# Interface mutations in a nanobody designed against a DUF3343 protein

The target is a DUF3343 domain-containing protein from Clostridia.

Target sequence: MSIRYNLYITFPSIHDVLAMEKALKSVRDTSIRFEIVPTPQSLTKSCSSCIKTDEQNKGAILEIARKTHIPVTGVYLMEDKFS

Starting nanobody, numbered sequentially along the chain: QVQLQESGGGLVQPGGSLRLSCAASGSVSRIAIMGWYRQAPGKQRELVAAINSRGNPDYADSVKGRFTISRDNAKNTVYLQMNSLKPEDTAVYYCTAILRRRADHYWGQGTQVTVSS

Every structure here is computed, and every statement about binding is inferred from those models rather than measured.

## 1. N56G and D58S

Together, N56G and D58S probably impair binding. In the starting binder's CDR2, Asn56 rests against target Ser48, while Asp58 hydrogen-bonds to that serine and lies against target Ile14. Ser58 keeps the isoleucine contact but loses the hydrogen bond, and Gly56 hardly reaches the target. Shortening both side chains may loosen the hold on target Ser48, although their effects cannot be separated. The starting design remains the current lead.

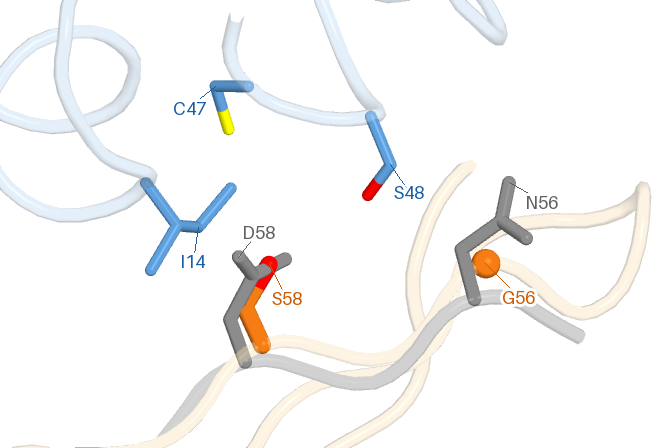
N56G and D58S near target Ile14, Cys47 and Ser48, with old side chains in gray, new ones in orange and target residues in blue. In every panel, a dashed line is a polar contact in that particular model; the description keeps to bonds found in a majority of the models.

## 2. S53E

Checked in silico, S53E looks like an upgrade. Ser53, in the binder's CDR2, only grazes target Pro38, whereas glutamate settles against it, plausibly because its extra methylene reaches the proline ring. Binder framework residue Leu47 also gains contact with target Leu18. No salt bridge appears, so the contacts leave the role of the new charge open. S53E is carried forward.

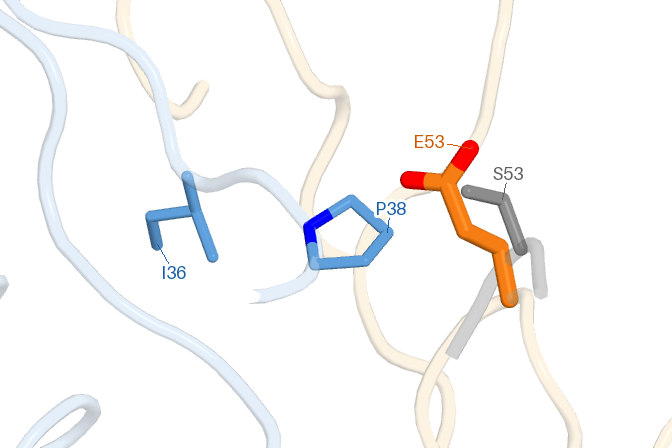
S53E beside target Ile36 and Pro38.

## 3. R100F

The R100F mutant shows poorer predicted binding than the current lead. Arg100, in the binder's CDR3, engages a target strand through a salt bridge to Glu35, a backbone hydrogen bond to Ile36 and contact with Val37. Phenylalanine lies along target Ile36, Val37 and Pro38, and the backbone bond passes to binder Arg101. The new nonpolar contact apparently fails to repay the lost charge pair and other losses, including the bond from binder Asn52 to target Ser49. Arg100 stays.

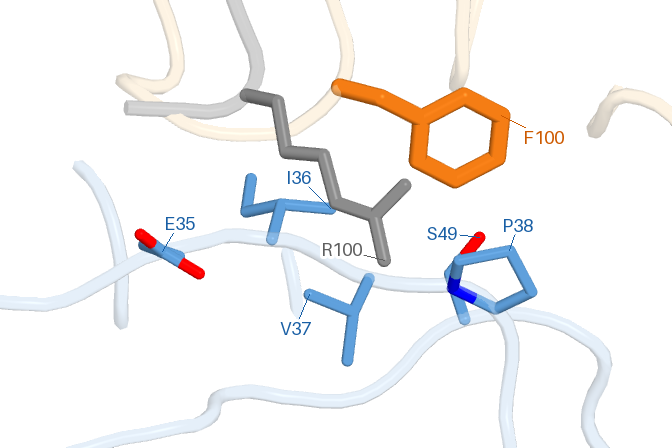
R100F with target Glu35 to Pro38 and Ser49.

## 4. R54W and A103G

When R54W and A103G enter the binder, predicted affinity falls. In CDR2, Trp54 keeps arginine's contact with target Pro38 and adds target Cys47, but gives up a hydrogen bond to the backbone of target Thr39. In CDR3, Gly103 preserves the backbone bond to target Lys25 but lacks alanine's contacts with target Phe34 and Ile36. Either loss could outweigh the new CDR2 hydrogen bonds to the backbone of target Cys47. Neither mutation is kept.

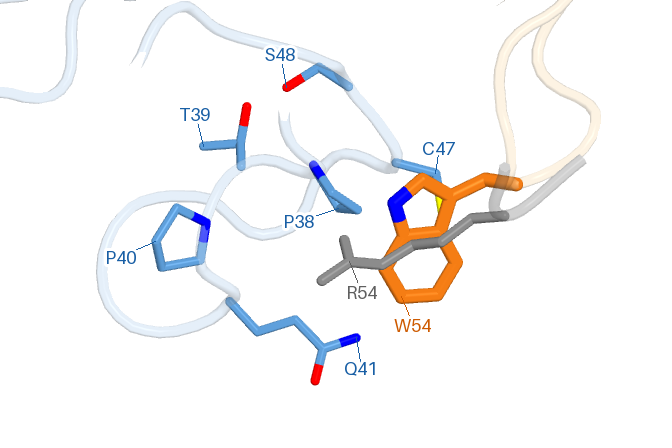
R54W among target Pro38 to Gln41, Cys47 and Ser48.

## 5. A32T

With A32T in place, the binder is predicted to outbind the current lead. Ala32, in CDR1, already touches target Ile36. Threonine retains that contact and adds a hydrogen bond to the same residue's backbone. A compact side chain bearing both a methyl and a hydroxyl seems well suited to a strand that offers nonpolar surface beside an available backbone group. Binder Ile33 loses contact with target Ile14, but A32T joins S53E in the current lead.

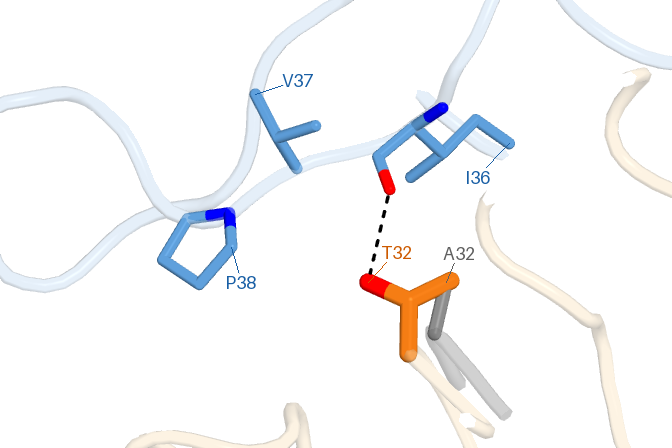
A32T alongside target Ile36, Val37 and Pro38.

## 6. N56H and D58S

The pair N56H and D58S registers as a large predicted regression. In the current lead's model, binder Asn56 touches target Cys47 and bonds to its backbone, while binder Asp58 meets target Ile14 and bonds to the backbone of target His15. The mutant cannot be placed reliably on the target, so its contacts offer no explanation. D58S also occurs in mutant 1, which casts suspicion on losing the aspartate, but position 56 changes both times. Both mutations are discarded.

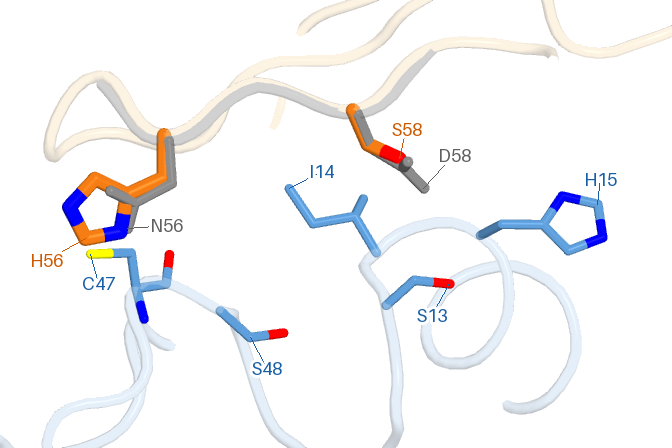
N56H and D58S, superimposed on the earlier design's pose, near target Ser13 to His15, Cys47 and Ser48.

## 7. D104N and H105R

Evaluated computationally, D104N with H105R looks like an improvement. In the binder's CDR3, His105 touches and hydrogen-bonds to Glu21 on a target helix, and arginine turns this into a salt bridge. Binder Asp104 only brushes target Lys25, and Asn104 has no consistent partner. The new charge pair is the likeliest source of the gain, although removing the neighbouring negative charge may also help. Both mutations pass into the current lead.

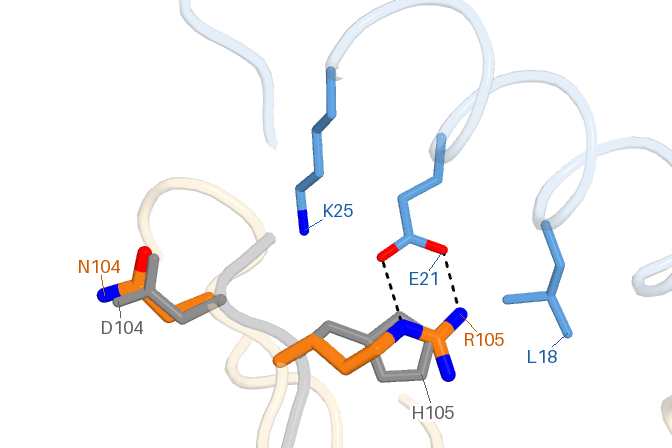
D104N and H105R with target Leu18, Glu21 and Lys25.

## 8. N52Q and E53M

The mutant carrying N52Q and E53M shows much poorer computed binding. Binder Asn52 touches target Ile14 while hydrogen-bonding to target Ser48 and Ser49. The longer glutamine still bonds to both serines but leaves the isoleucine. Met53 fails to keep glutamate's contact with target Pro38, which binder Arg54 also loses. CDR2 thus seems less well seated despite its hydrogen bonds, though neither mutation can be blamed alone. The current lead is unchanged.

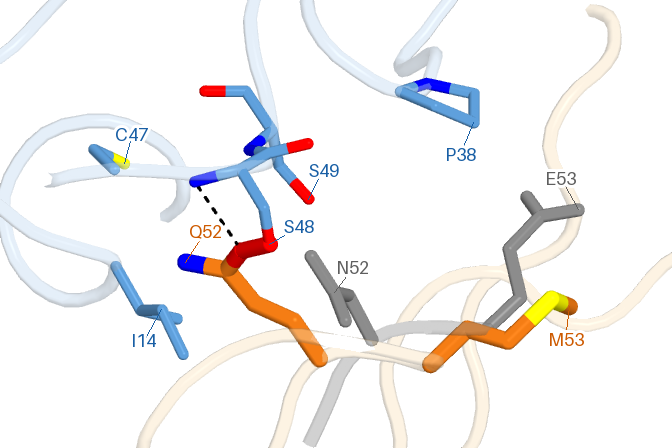
N52Q and E53M near target Ile14, Pro38 and Cys47 to Ser49.

## 9. R105E

When R105E is put into the binder, modelled affinity falls sharply. The salt bridge from Arg105 to target Glu21 gives way to a close approach between negative charges. Repulsion in place of attraction is the natural explanation, and gains elsewhere, such as a backbone bond from binder Arg100 to target Ile36, do not compensate. Arg105 is retained.

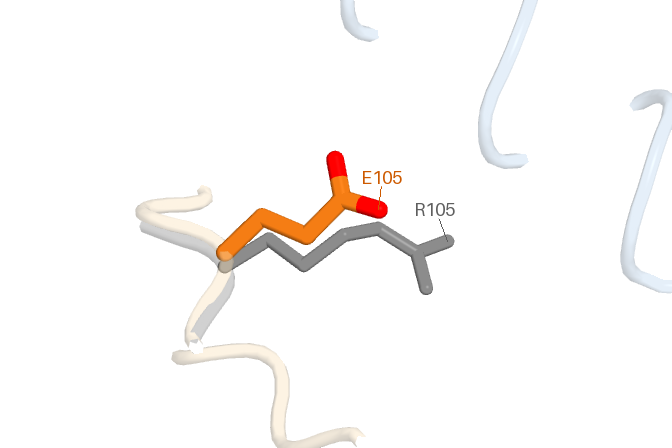
R105E, with the old binder superimposed on the new pose and no target residue near enough to draw.

## 10. T32A and R105Y

With T32A and R105Y in place, the binder is expected to fall far short of the current lead. Ala32 still touches target Ile36 but has no hydroxyl to bond to its backbone. Tyr105 contacts and hydrogen-bonds to target Glu21, yet being neutral it cannot form a salt bridge. CDR1 and CDR3 each give up a polar interaction, and this mutant cannot apportion the cost. Neither mutation is adopted.

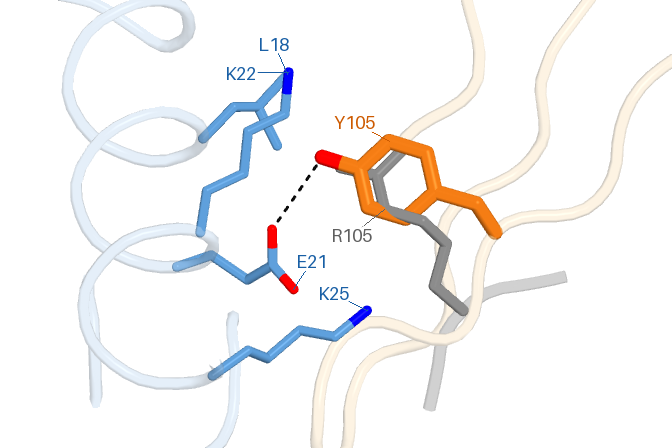
R105Y beside target Leu18, Glu21, Lys22 and Lys25.

## 11. I98T

I98T comes out as a predicted step back from the current lead. Ile98, in the binder's CDR3, lies against target Ile36, whereas the smaller, more polar threonine meets target Leu18 instead. Target Ile36 also loses its hydrogen bond from binder Thr32 and its contact with binder Ile33. This suggests that hydrophobic bulk at position 98 helps hold CDR1 against the strand. The isoleucine stays.

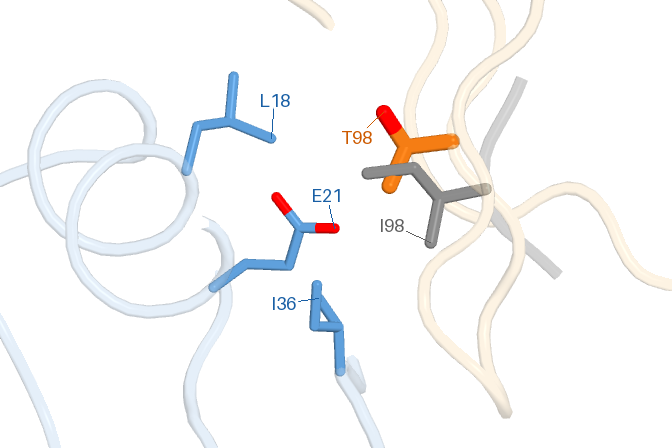
I98T with target Leu18, Glu21 and Ile36.

## 12. E53R

E53R probably impairs binding severely, according to the model. Binder Glu53 rests against target Pro38, but the arginine mutant yields no dependable arrangement of the complex, so no new contacts can be read. Greater length or reversed charge, directly beside binder Arg54, might be responsible. The mutation is not kept.

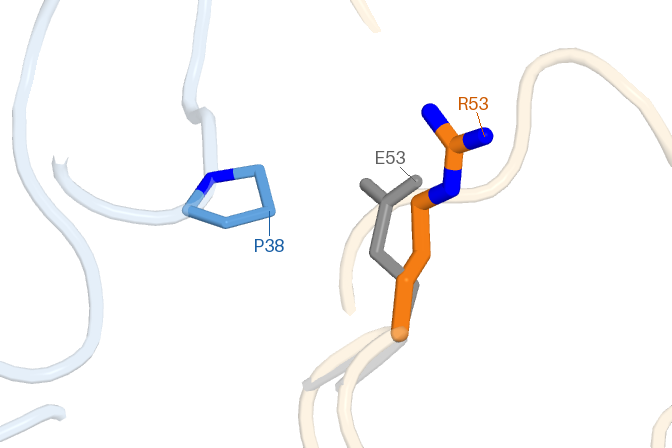
E53R, overlaid on the earlier design's pose, beside target Pro38.

## 13. E53W

Tested in silico, E53W looks like a major downgrade. Tryptophan contacts target Pro38 as glutamate does, so reaching the proline is evidently not sufficient. Binder Asn52 loses its bond to the backbone of target Ser48, and binder Ile98 leaves target Ile36, although binder Arg101 gains a salt bridge to target Glu35. The bulky ring may disturb the wider fit, or the acidic group may matter in a way the contacts do not reveal. Glu53 remains.

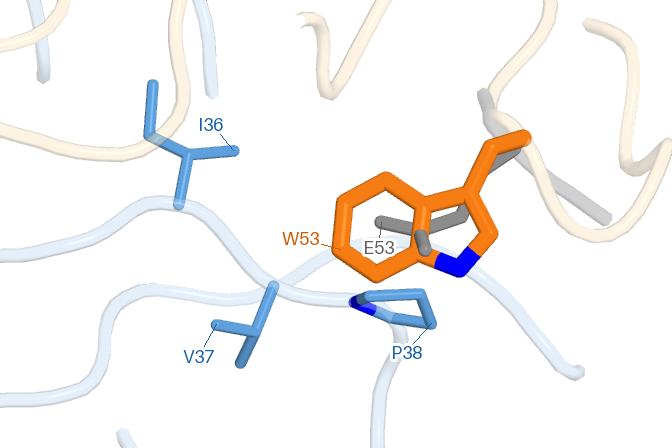
E53W alongside target Ile36, Val37 and Pro38.

## 14. R105Y

The R105Y mutant shows far weaker predicted binding. The salt bridge to target Glu21 disappears, and tyrosine here only skims that residue and target Leu18. Binder Leu47 also loses target Leu18, and binder Asp58 exchanges its bond to target His15 for one to target Ser48. Positive charge at position 105 therefore seems important. R105Y alone could account for the large drop in mutant 10, leaving the share of T32A there unresolved. The current lead stands.

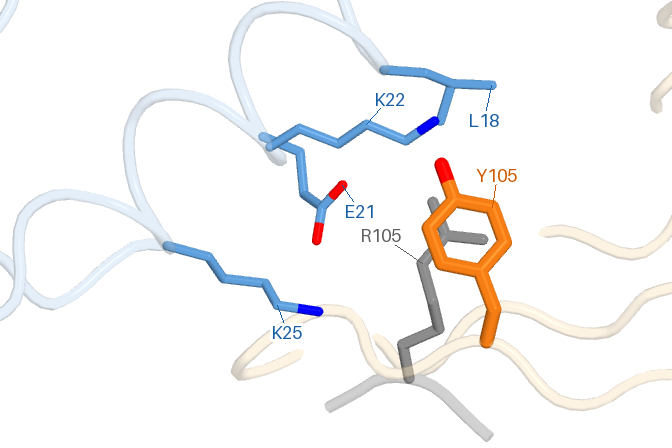
R105Y near target Leu18, Glu21, Lys22 and Lys25.

## 15. R54L and D58E

When R54L and D58E are introduced, computed affinity declines. Binder Leu54 keeps contact with target Pro38, but its side chain cannot reproduce arginine's bond to the backbone of target Thr39. Binder Glu58 extends aspartate's contacts, touching target Ser13 and bonding to the backbone of target Ile14 as well as His15. Elsewhere, binder Ala103 loses its bond to target Lys25. As in mutant 4, the missing Thr39 bond is a plausible cause that is not isolated. Neither mutation is carried forward.

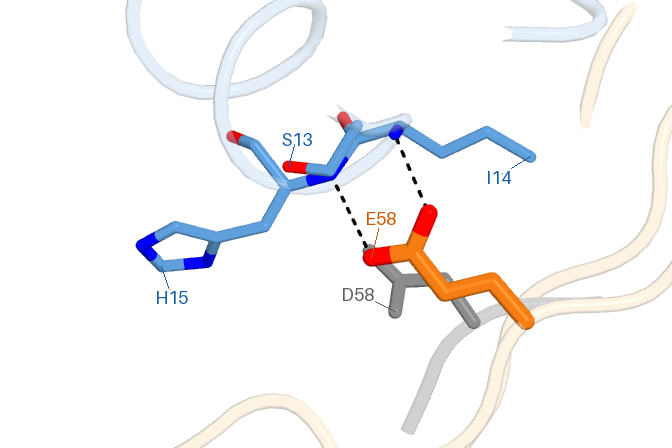
D58E beside target Ser13, Ile14 and His15.

## 16. R100F and A103L

With R100F and A103L in place, the modelled binder appears to underperform the current lead by a wide margin. Phe100 preserves arginine's contacts with target Glu35 and Val37 and adds a backbone bond to target Ile36. Leu103 keeps the backbone bond to target Lys25 but, despite its greater size, loses alanine's contacts with target Phe34 and Ile36. Leucine may be too large for the space that the methyl group occupies. Both mutations are dropped.

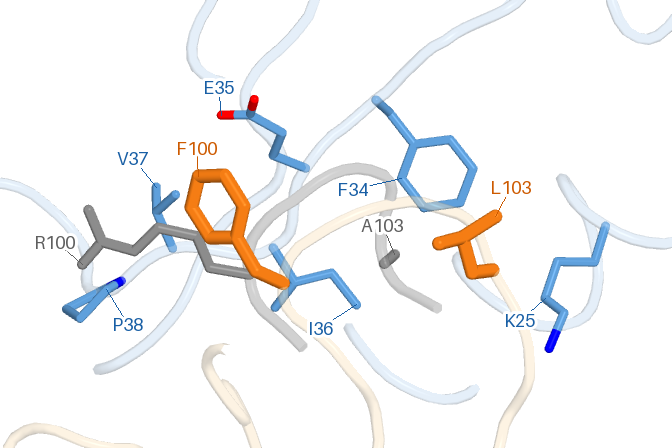
R100F and A103L with target Lys25 and Phe34 to Pro38.

## 17. R100F

R100F alone registers essentially no predicted change from the current lead. Both side chains lie against target Glu35 and Val37. Unlike in mutant 3, arginine here has no salt bridge to lose, which may explain why the same mutation is now tolerated. The comparison also points to A103L as the damaging change in mutant 16, at least alongside Phe100. With nothing gained, the binder keeps Arg100.

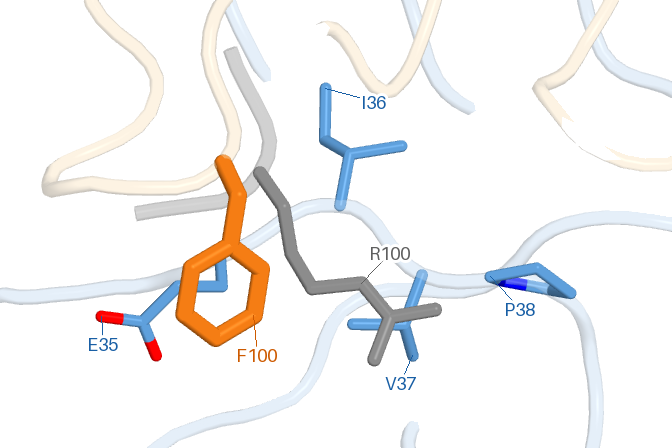
R100F along target Glu35, Ile36, Val37 and Pro38.

## 18. T32L

T32L is predicted to impair binding greatly. Leucine spreads across target Ile36, Val37 and Pro38 but forfeits threonine's hydrogen bond to the strand backbone. Binder Ile33 loses target Ile36, and binder Asn52 loses its bonds to target Ser48 and Ser49. The larger side chain may prop neighbouring residues away from the target, so that broader local contact comes at the expense of the overall fit. Thr32 is retained.

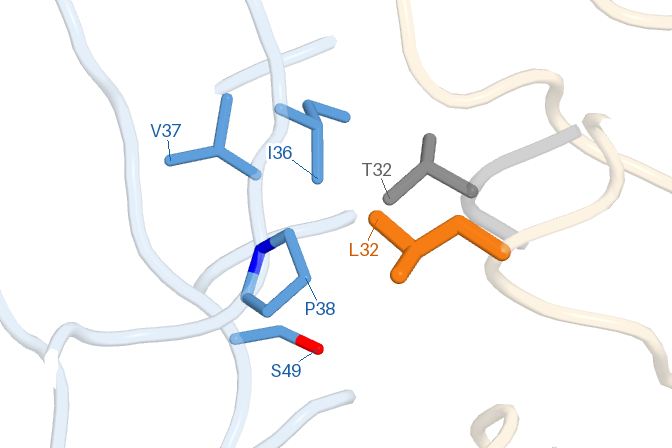
T32L with target Ile36, Val37, Pro38 and Ser49.

## The resulting design and what the predictions favor

The best design is mutant 7, which carries A32T, S53E, D104N and H105R. It is predicted to bind far better than the starting nanobody, and its interface is modelled with confidence.

Final sequence: QVQLQESGGGLVQPGGSLRLSCAASGSVSRITIMGWYRQAPGKQRELVAAINERGNPDYADSVKGRFTISRDNAKNTVYLQMNSLKPEDTAVYYCTAILRRRANRYWGQGTQVTVSS

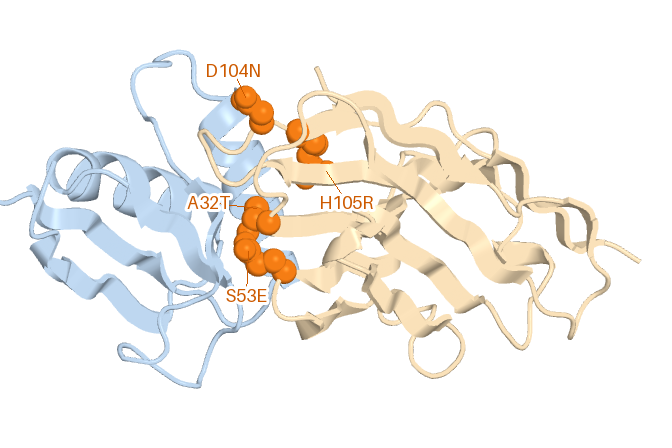
The whole final complex, with the target in pale blue, the binder in pale orange and side chains that differ from the start as orange spheres.

On the target's helical surface, the predictions favor a positive partner for Glu21, supplied by binder Arg105. Both tyrosine and glutamate are very costly substitutes. Binder Leu47, which is never varied, provides nonpolar contact with target His15 and Leu18.

Along the target strand, they favor closely fitted side chains around Ile36: a small hydrogen-bonding threonine at binder position 32, a hydrophobic isoleucine at 98 and, on less direct evidence, an alanine at 103. Binder position 100 accepts phenylalanine in the final background, but arginine is preferred where it forms a salt bridge with target Glu35.

In the binder's CDR2, glutamate is the best residue tried at position 53, against target Pro38. The predictions also favor retaining the polar binder residues Asn52, Arg54, Asn56 and Asp58, which together engage target Ile14, His15, Thr39, Ser48 and Ser49, although these positions change only in double mutants. The clearest changes to avoid in the binder are loss of the positive charge at 105, added bulk at 32 or 103, a small polar residue at 98, and a basic or large aromatic side chain at 53.